Researcher: The target is the bacterial cold shock protein ScoF: MTGDDEPEPGTHEVWVPNRPYKETQFMAQGTVKWFNSEKGFGFIAQDGGPDVFVHYSSIDTQGFRTLEENQRVEFNITQGNKGPQAEQVRPI

The starting minibinder is: MSREELLRAILDFLRKFRRKARRRERRLRRLIRRRGRSESDVREVRDRMYRILNELAEDYDDDVAIEAAILAITAFQEMIRRIREEAESQ

Predicted starting complex, target first:
């Protein structure tokens, strides 16, 4: 048994996104498609993957928890009850 | 808001989104199926559909808009995935 099958971590863009693996060690990257600061949510166009929902509470910045359209970001993807969503979202 | 009111509002949002996005959805389907298609053209149509979603969200409570937007984007991406799979098997 190798550590390759550990839950939660994504090492690369492997084609098994739903398989549990060790906690995410690599951040996904993407471009903010849209963020509605009044509603507190938006979507990120993930590099090499499907668009991902982001809630304002998952934005990891020092100032306002908001994102700009076309902003490049780094983030983790977690599986929530409503599907995948971005966490620890920060500008790059 | 009661659970029934929430579900009704979500469905209302989704009906309006599909109506507003119908022409763009048809254009997107044609672009994805065409060999040699410009990826920038597909991206522009997709971006327009997201703008429709954002504008529509202004008319609903936050909880409704969030839930409806997740459902709309999920369905939209599944549509793109299916069309791409169809195009690749031709």
């Amino acid at each position: 048994m190798t550590g390759d099958d550990e839950p939660e971590p994504g090492t690369h863009e492997v084609w098994v996104p739903n398989r549990p693996y060790k906690e995410t060690q690599f951040m996904a990257q993407g471009t903010v498609k849209w963020f509605n600061s009044e509603k507190g949510f938006g979507f990120i166009a993930q590099d090499g993957g499907p668009d991902v929902f982001v809630h304002y509470s998952s934005i990891d910045t020092q100032g306002f928890r908001t994102l700009e359209e076309n902003q490049r970001v780094e983030f983790n993807i977690t599986q929530g009850n409503k599907g995948p969503q971005a966490e620890q979202v920060r500008p790059i | 808001m009661s659970r029934e009111e929430l579900l009704r509002a979500i469905l209302d949002f989704l009906r309006k989104f599909r109506r507003k996005a119908r022409r763009r959805e048809r254009r997107l389907r044609r672009l994805i199926r065409r060999r040699g298609r410009s990826e920038s053209d597909v991206r522009e149509v997709r971006d327009r559909m997201y703008r429709i979603l954002n504008e529509l969200a202004e008319d609903y409570d936050d909880d409704v808009a969030i839930e409806a937007a997740i459902l709309a984007i999920t369905a939209f991406q599944e549509m793109i995935r299916r069309i791409r799979e169809e195009a690749e098997s031709q």

Modeller: Every effect on binding described here comes from structure prediction, with neither structures nor outcomes measured in a laboratory.

Researcher: What does R46Y/D61W do, in the binder's second helix and the loop after it?

Modeller: The modelled interface deteriorates, leaving no reliable pose. Arg46 sat near the target's like-charged Lys33, and Asp61 grazed its Lys39. Neither contact explains the loss, and both mutations are dropped.

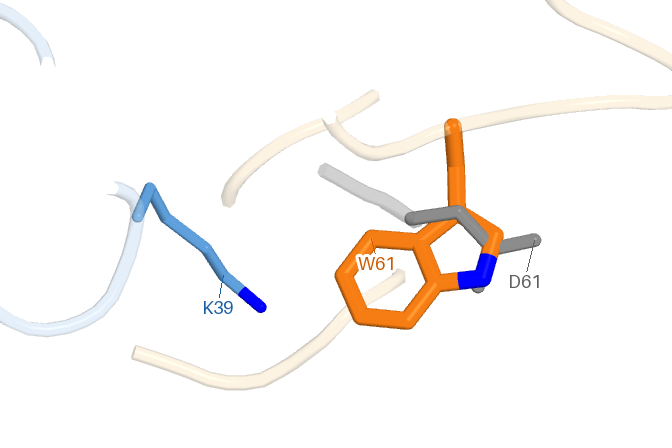
D61W beside target Lys39, with the old side chain in gray, the new in orange and target residues in blue. Here and below, any dashes link polar atoms that lie close in one sampled model; some don't hold up in repeat predictions, and the text doesn't count them.

Researcher: And E58T/Y60W, around that loop?

Modeller: Again the modelled interface deteriorates, and the binder's placement becomes uncertain. Glu58 hydrogen-bonded to target Asn36, despite lying near the negative Glu38, while Tyr60 made a backbone hydrogen bond with target Lys39. Threonine may be too short, or tryptophan too bulky.

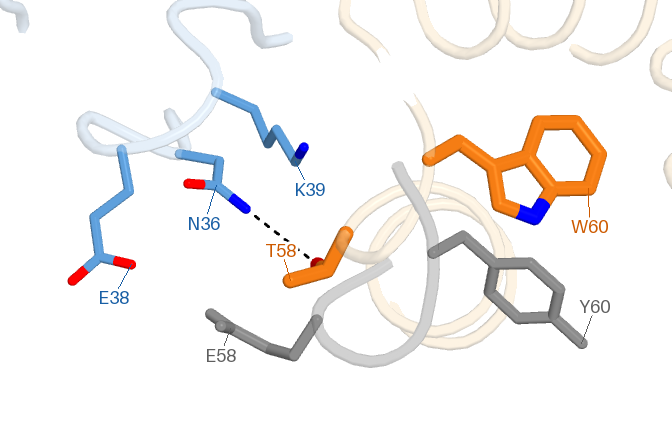
E58T/Y60W with target Asn36, Glu38 and Lys39.

Researcher: What about E58A/A65S, which reaches into the third helix?

Modeller: The modelled interface deteriorates, with no dependable pose. Alanine cannot keep Glu58's hydrogen bond, and serine puts a hydroxyl where Ala65 rested on target Phe41. Either could be costly, so the starting sequence remains the working design.

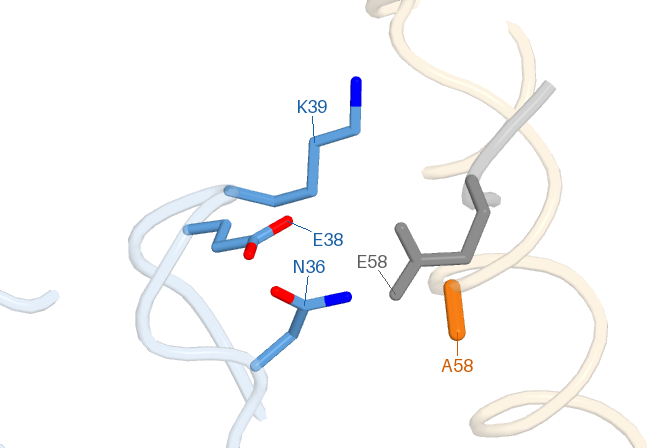
E58A laid onto the earlier pose, near target Asn36, Glu38 and Lys39.

Researcher: How does Y50R fare, in the second helix?

Modeller: On its own it makes the modelled interface deteriorate, and the pose is unresolved. Tyr50 lay against the target's Lys33 and Asp51, hydrogen-bonding to the latter. Arginine might pair with the aspartate, but it probably suffers from lacking a ring and bringing positive charge beside the lysine.

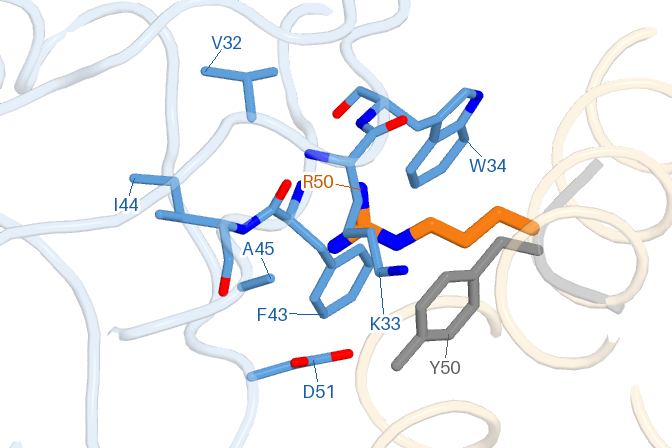
Y50R laid onto the earlier pose, among target Lys33, Trp34, Phe43 and Asp51.

Researcher: And R51K/N54R, further along?

Modeller: The modelled interface deteriorates, without a trustworthy arrangement. Arg51 formed a salt bridge with target Glu69, and Asn54 touched target Trp34 while hydrogen-bonding to Asn36. Lysine keeps the charge, so I suspect the long arginine replacing a compact amide, but this step cannot separate them.

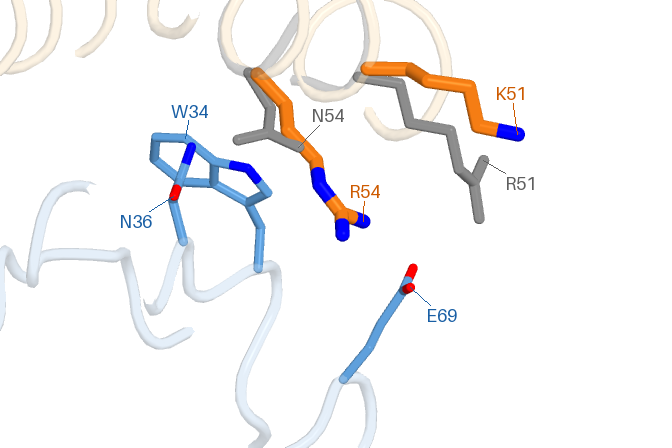
R51K/N54R laid onto the earlier pose, with target Trp34, Asn36 and Glu69.

Researcher: What happens with I70R, in the third helix?

Modeller: The modelled interface holds about level. Like isoleucine, arginine leans on target Phe53, and it adds contact with Lys82 and a hydrogen bond to Gln85. However, binder Ala69 loses touch with target Phe43, perhaps offsetting those gains. Ile70 stays.

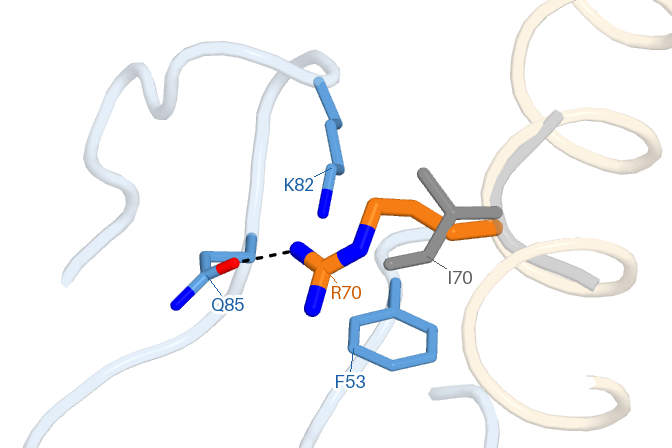
I70R with target Phe53, Lys82 and Gln85, the old binder laid onto the new pose.

Researcher: And I70M?

Modeller: Here the modelled interface deteriorates, and no convincing pose emerges. Methionine could in principle cover target Phe53, but it may give up isoleucine's branched shape without offering arginine's hydrogen bonding in return.

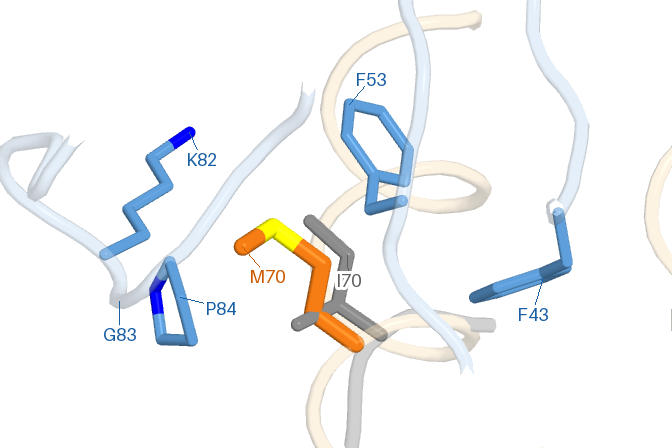
I70M near target Phe53, Lys82, Gly83 and Pro84.

Researcher: What comes of A69E/Q77V, on the same helix?

Modeller: The modelled interface deteriorates, leaving the binder's position in doubt. Ala69 nestled against the target's Phe41 and Phe43, probably a poor place to bury a charge. Valine also removes the amide that Gln77 held against target Asp51. Neither is kept.

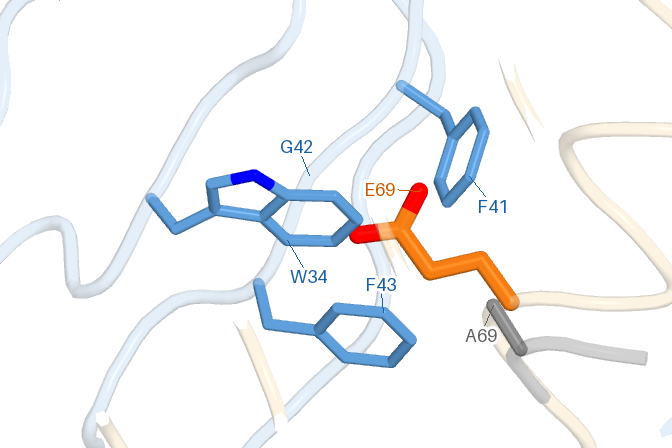
A69E laid onto the earlier pose, by target Trp34, Phe41 and Phe43.

Researcher: And D62S/I66A, near the start of that helix?

Modeller: The modelled interface improves greatly, making this the working design. Ser62 still touches target Lys39, without aspartate's salt bridge, and Ala66 meets target Phe41 and Phe53 as isoleucine did. Binder Tyr50 now reaches target Phe43, and binder Ala57 gains a backbone hydrogen bond with Lys39, although the salt bridge to target Glu69 goes. Smaller side chains may let the helices settle better, but the credit belongs to the pair.

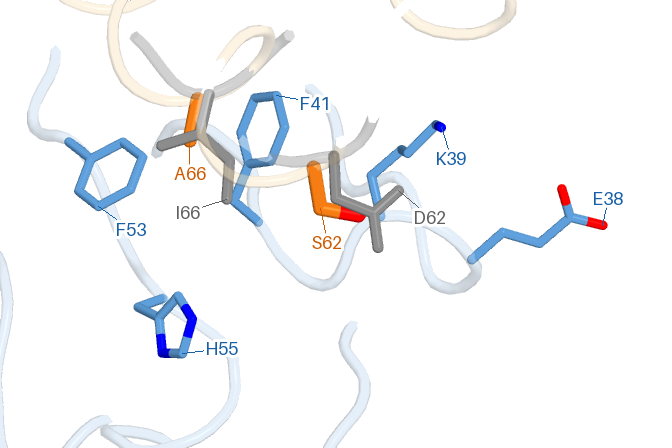
D62S/I66A with target Lys39, Phe41 and Phe53.

Researcher: What does Y60F/A69G do from there?

Modeller: The modelled interface deteriorates sharply, with no credible pose, so both are discarded. Phenylalanine should still allow Tyr60's backbone hydrogen bond. Glycine is the likelier culprit, since it removes the methyl group facing the target's aromatic rings and tends to loosen helices.

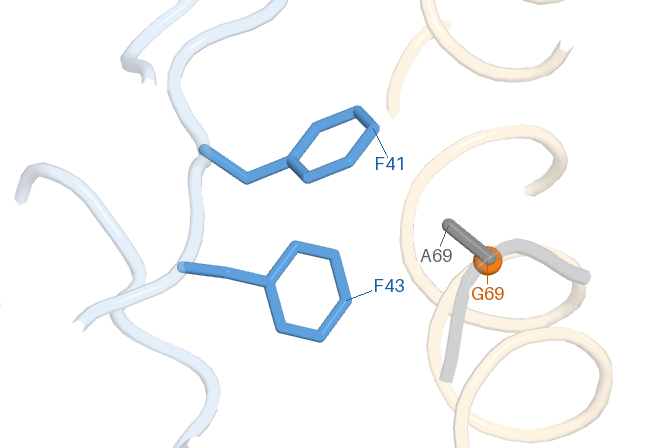
A69G opposite target Phe41 and Phe43.

Researcher: How about I73L/Q77N, later in the third helix?

Modeller: With these the modelled interface improves, and both join the working design. Ile73 touched only target Phe43, whereas leucine also reaches Asp51, Val52 and Phe53. Asn77 keeps glutamine's hydrogen bond to the target's Asp51 backbone, with less packing. Binder Leu53 picks up target Phe43 as Ala69 loses it. Leucine's different branching plausibly fits better, though it is not tested alone.

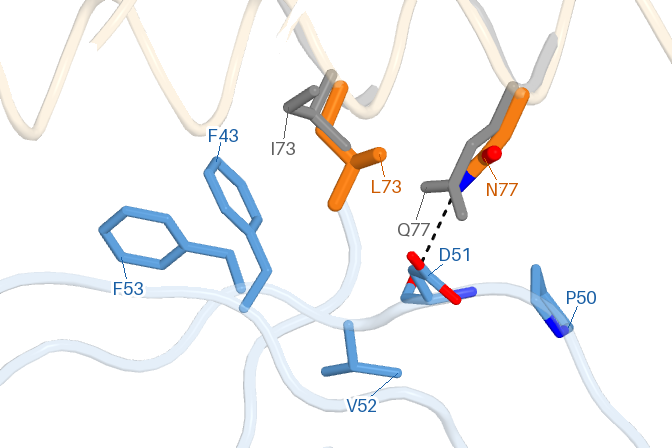
I73L/Q77N with target Phe43, Asp51, Val52 and Phe53, the old binder laid onto the new pose.

Researcher: And L53I, in the binder's second helix?

Modeller: The modelled interface deteriorates, so leucine stays. Isoleucine adds target Phe41 to the existing Phe43 contact, but binder Leu73 and Asn77 lose their packing and hydrogen bond, respectively, at target Asp51. Branching close to the backbone may nudge the neighbouring helix out of place.

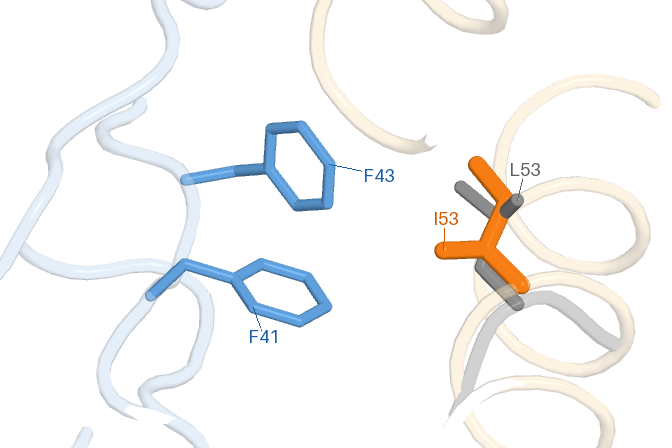
L53I against target Phe41 and Phe43.

Researcher: What about A57N, one turn along?

Modeller: That makes the modelled interface deteriorate severely. Asparagine still touches target Lys39 but loses alanine's backbone hydrogen bond to it, and binder Arg46 ends up near the positive target Lys33. The spot seems too tight for a larger, polar side chain, and Ala57 remains.

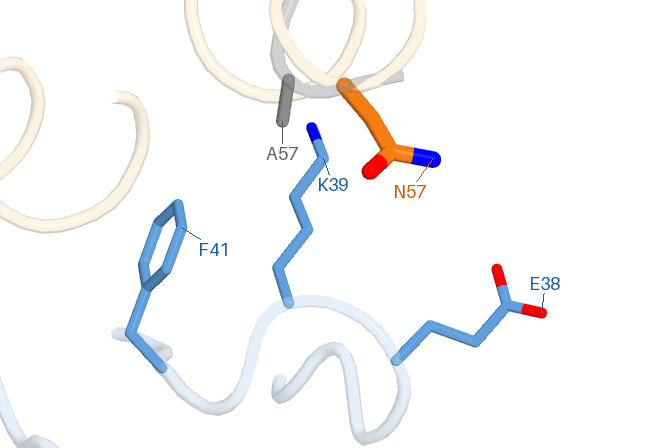
A57N beside target Glu38, Lys39 and Phe41.

Researcher: And I70Q?

Modeller: The modelled interface improves, and the working design takes Gln70. It preserves isoleucine's packing on target Phe53 and Lys82, and hydrogen-bonds to Gln85 and the Gly83 backbone. Binder Leu53 and Ala57 shift onto target Phe41, the latter giving up its backbone hydrogen bond. A neutral amide seems to suit this polar rim, although arginine and methionine were tried in an earlier background.

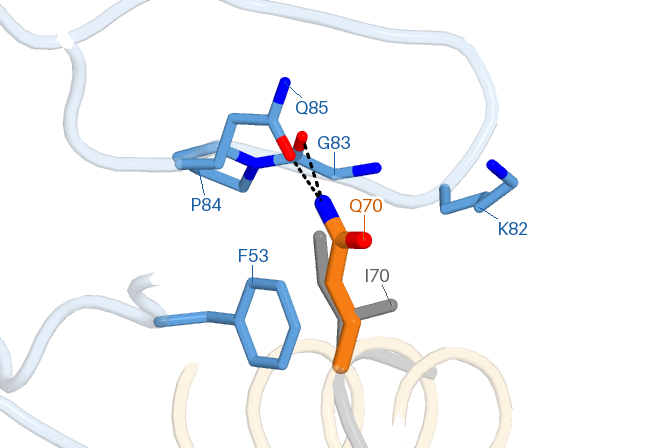
I70Q with target Phe53, Lys82, Gly83 and Gln85.

Researcher: What is the effect of Y50H/Y60F?

Modeller: The modelled interface is essentially unchanged, and the pair is not adopted. Histidine keeps contact with target Phe43 and Asp51, but loses tyrosine's hydrogen bond and its reach to Lys33 and Trp34. Phe60 retains the backbone bond to target Lys39. Apparently neither tyrosine hydroxyl is essential.

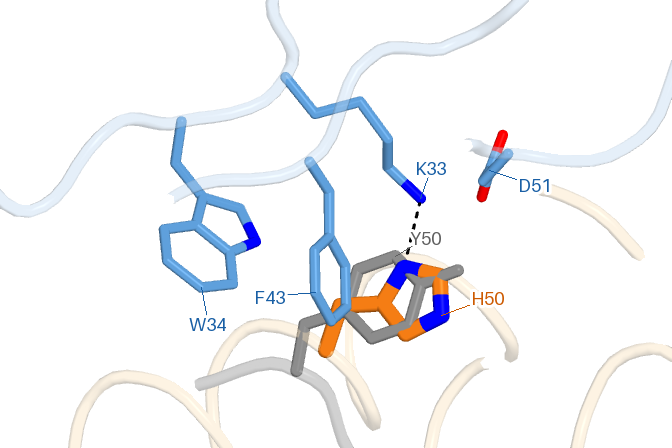
Y50H with target Lys33, Trp34, Phe43 and Asp51.

Researcher: And R46Q/A66G?

Modeller: The modelled interface neither improves nor deteriorates appreciably. Gln46 gives up the salt bridge Arg46 now makes with target Asp51, but binder Arg43 steps in, perhaps compensating. Gly66 only brushes target Phe41, where alanine sat snugly. The working design stands.

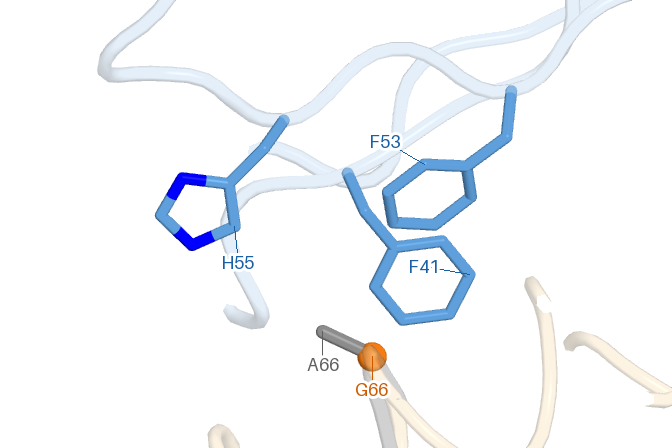
A66G near target Phe41, Phe53 and His55.

Researcher: Which design is best overall?

Modeller: The one carrying D62S/I66A/Q70-containing helix three, in full D62S/I66A/I70Q/I73L/Q77N, whose modelled interface is confident and greatly improved over the start: MSREELLRAILDFLRKFRRKARRRERRLRRLIRRRGRSESDVREVRDRMYRILNELAEDYDSDVAAEAAQLALTAFNEMIRRIREEAESQ

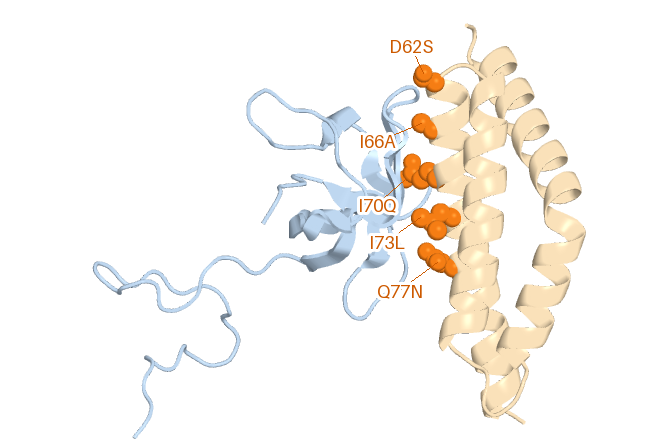
The final complex, with the target pale blue, the binder pale orange and mutated side chains as orange spheres.

Researcher: So what does this target want from a binder?

Modeller: The predictions favor a close nonpolar fit over its Phe41, Phe43 and Phe53. On the binder, that means small residues at 57, 65, 66 and 69, leucines at 53 and 73, and a ring at 50. Around these, they favor neutral polar groups: Asn54 by target Asn36, Ser62 by Lys39, Gln70 by Gly83 and Gln85, and Asn77 by the Asp51 backbone. Binder Arg46 and Asp47 pair with target Asp51 and Lys33, though the arginine appears replaceable.

They disfavor arginine at 50, isoleucine at 53, asparagine at 57 and methionine at 70. Glutamate or glycine at 69, and replacing Glu58, also look risky, but that evidence comes only from paired mutations.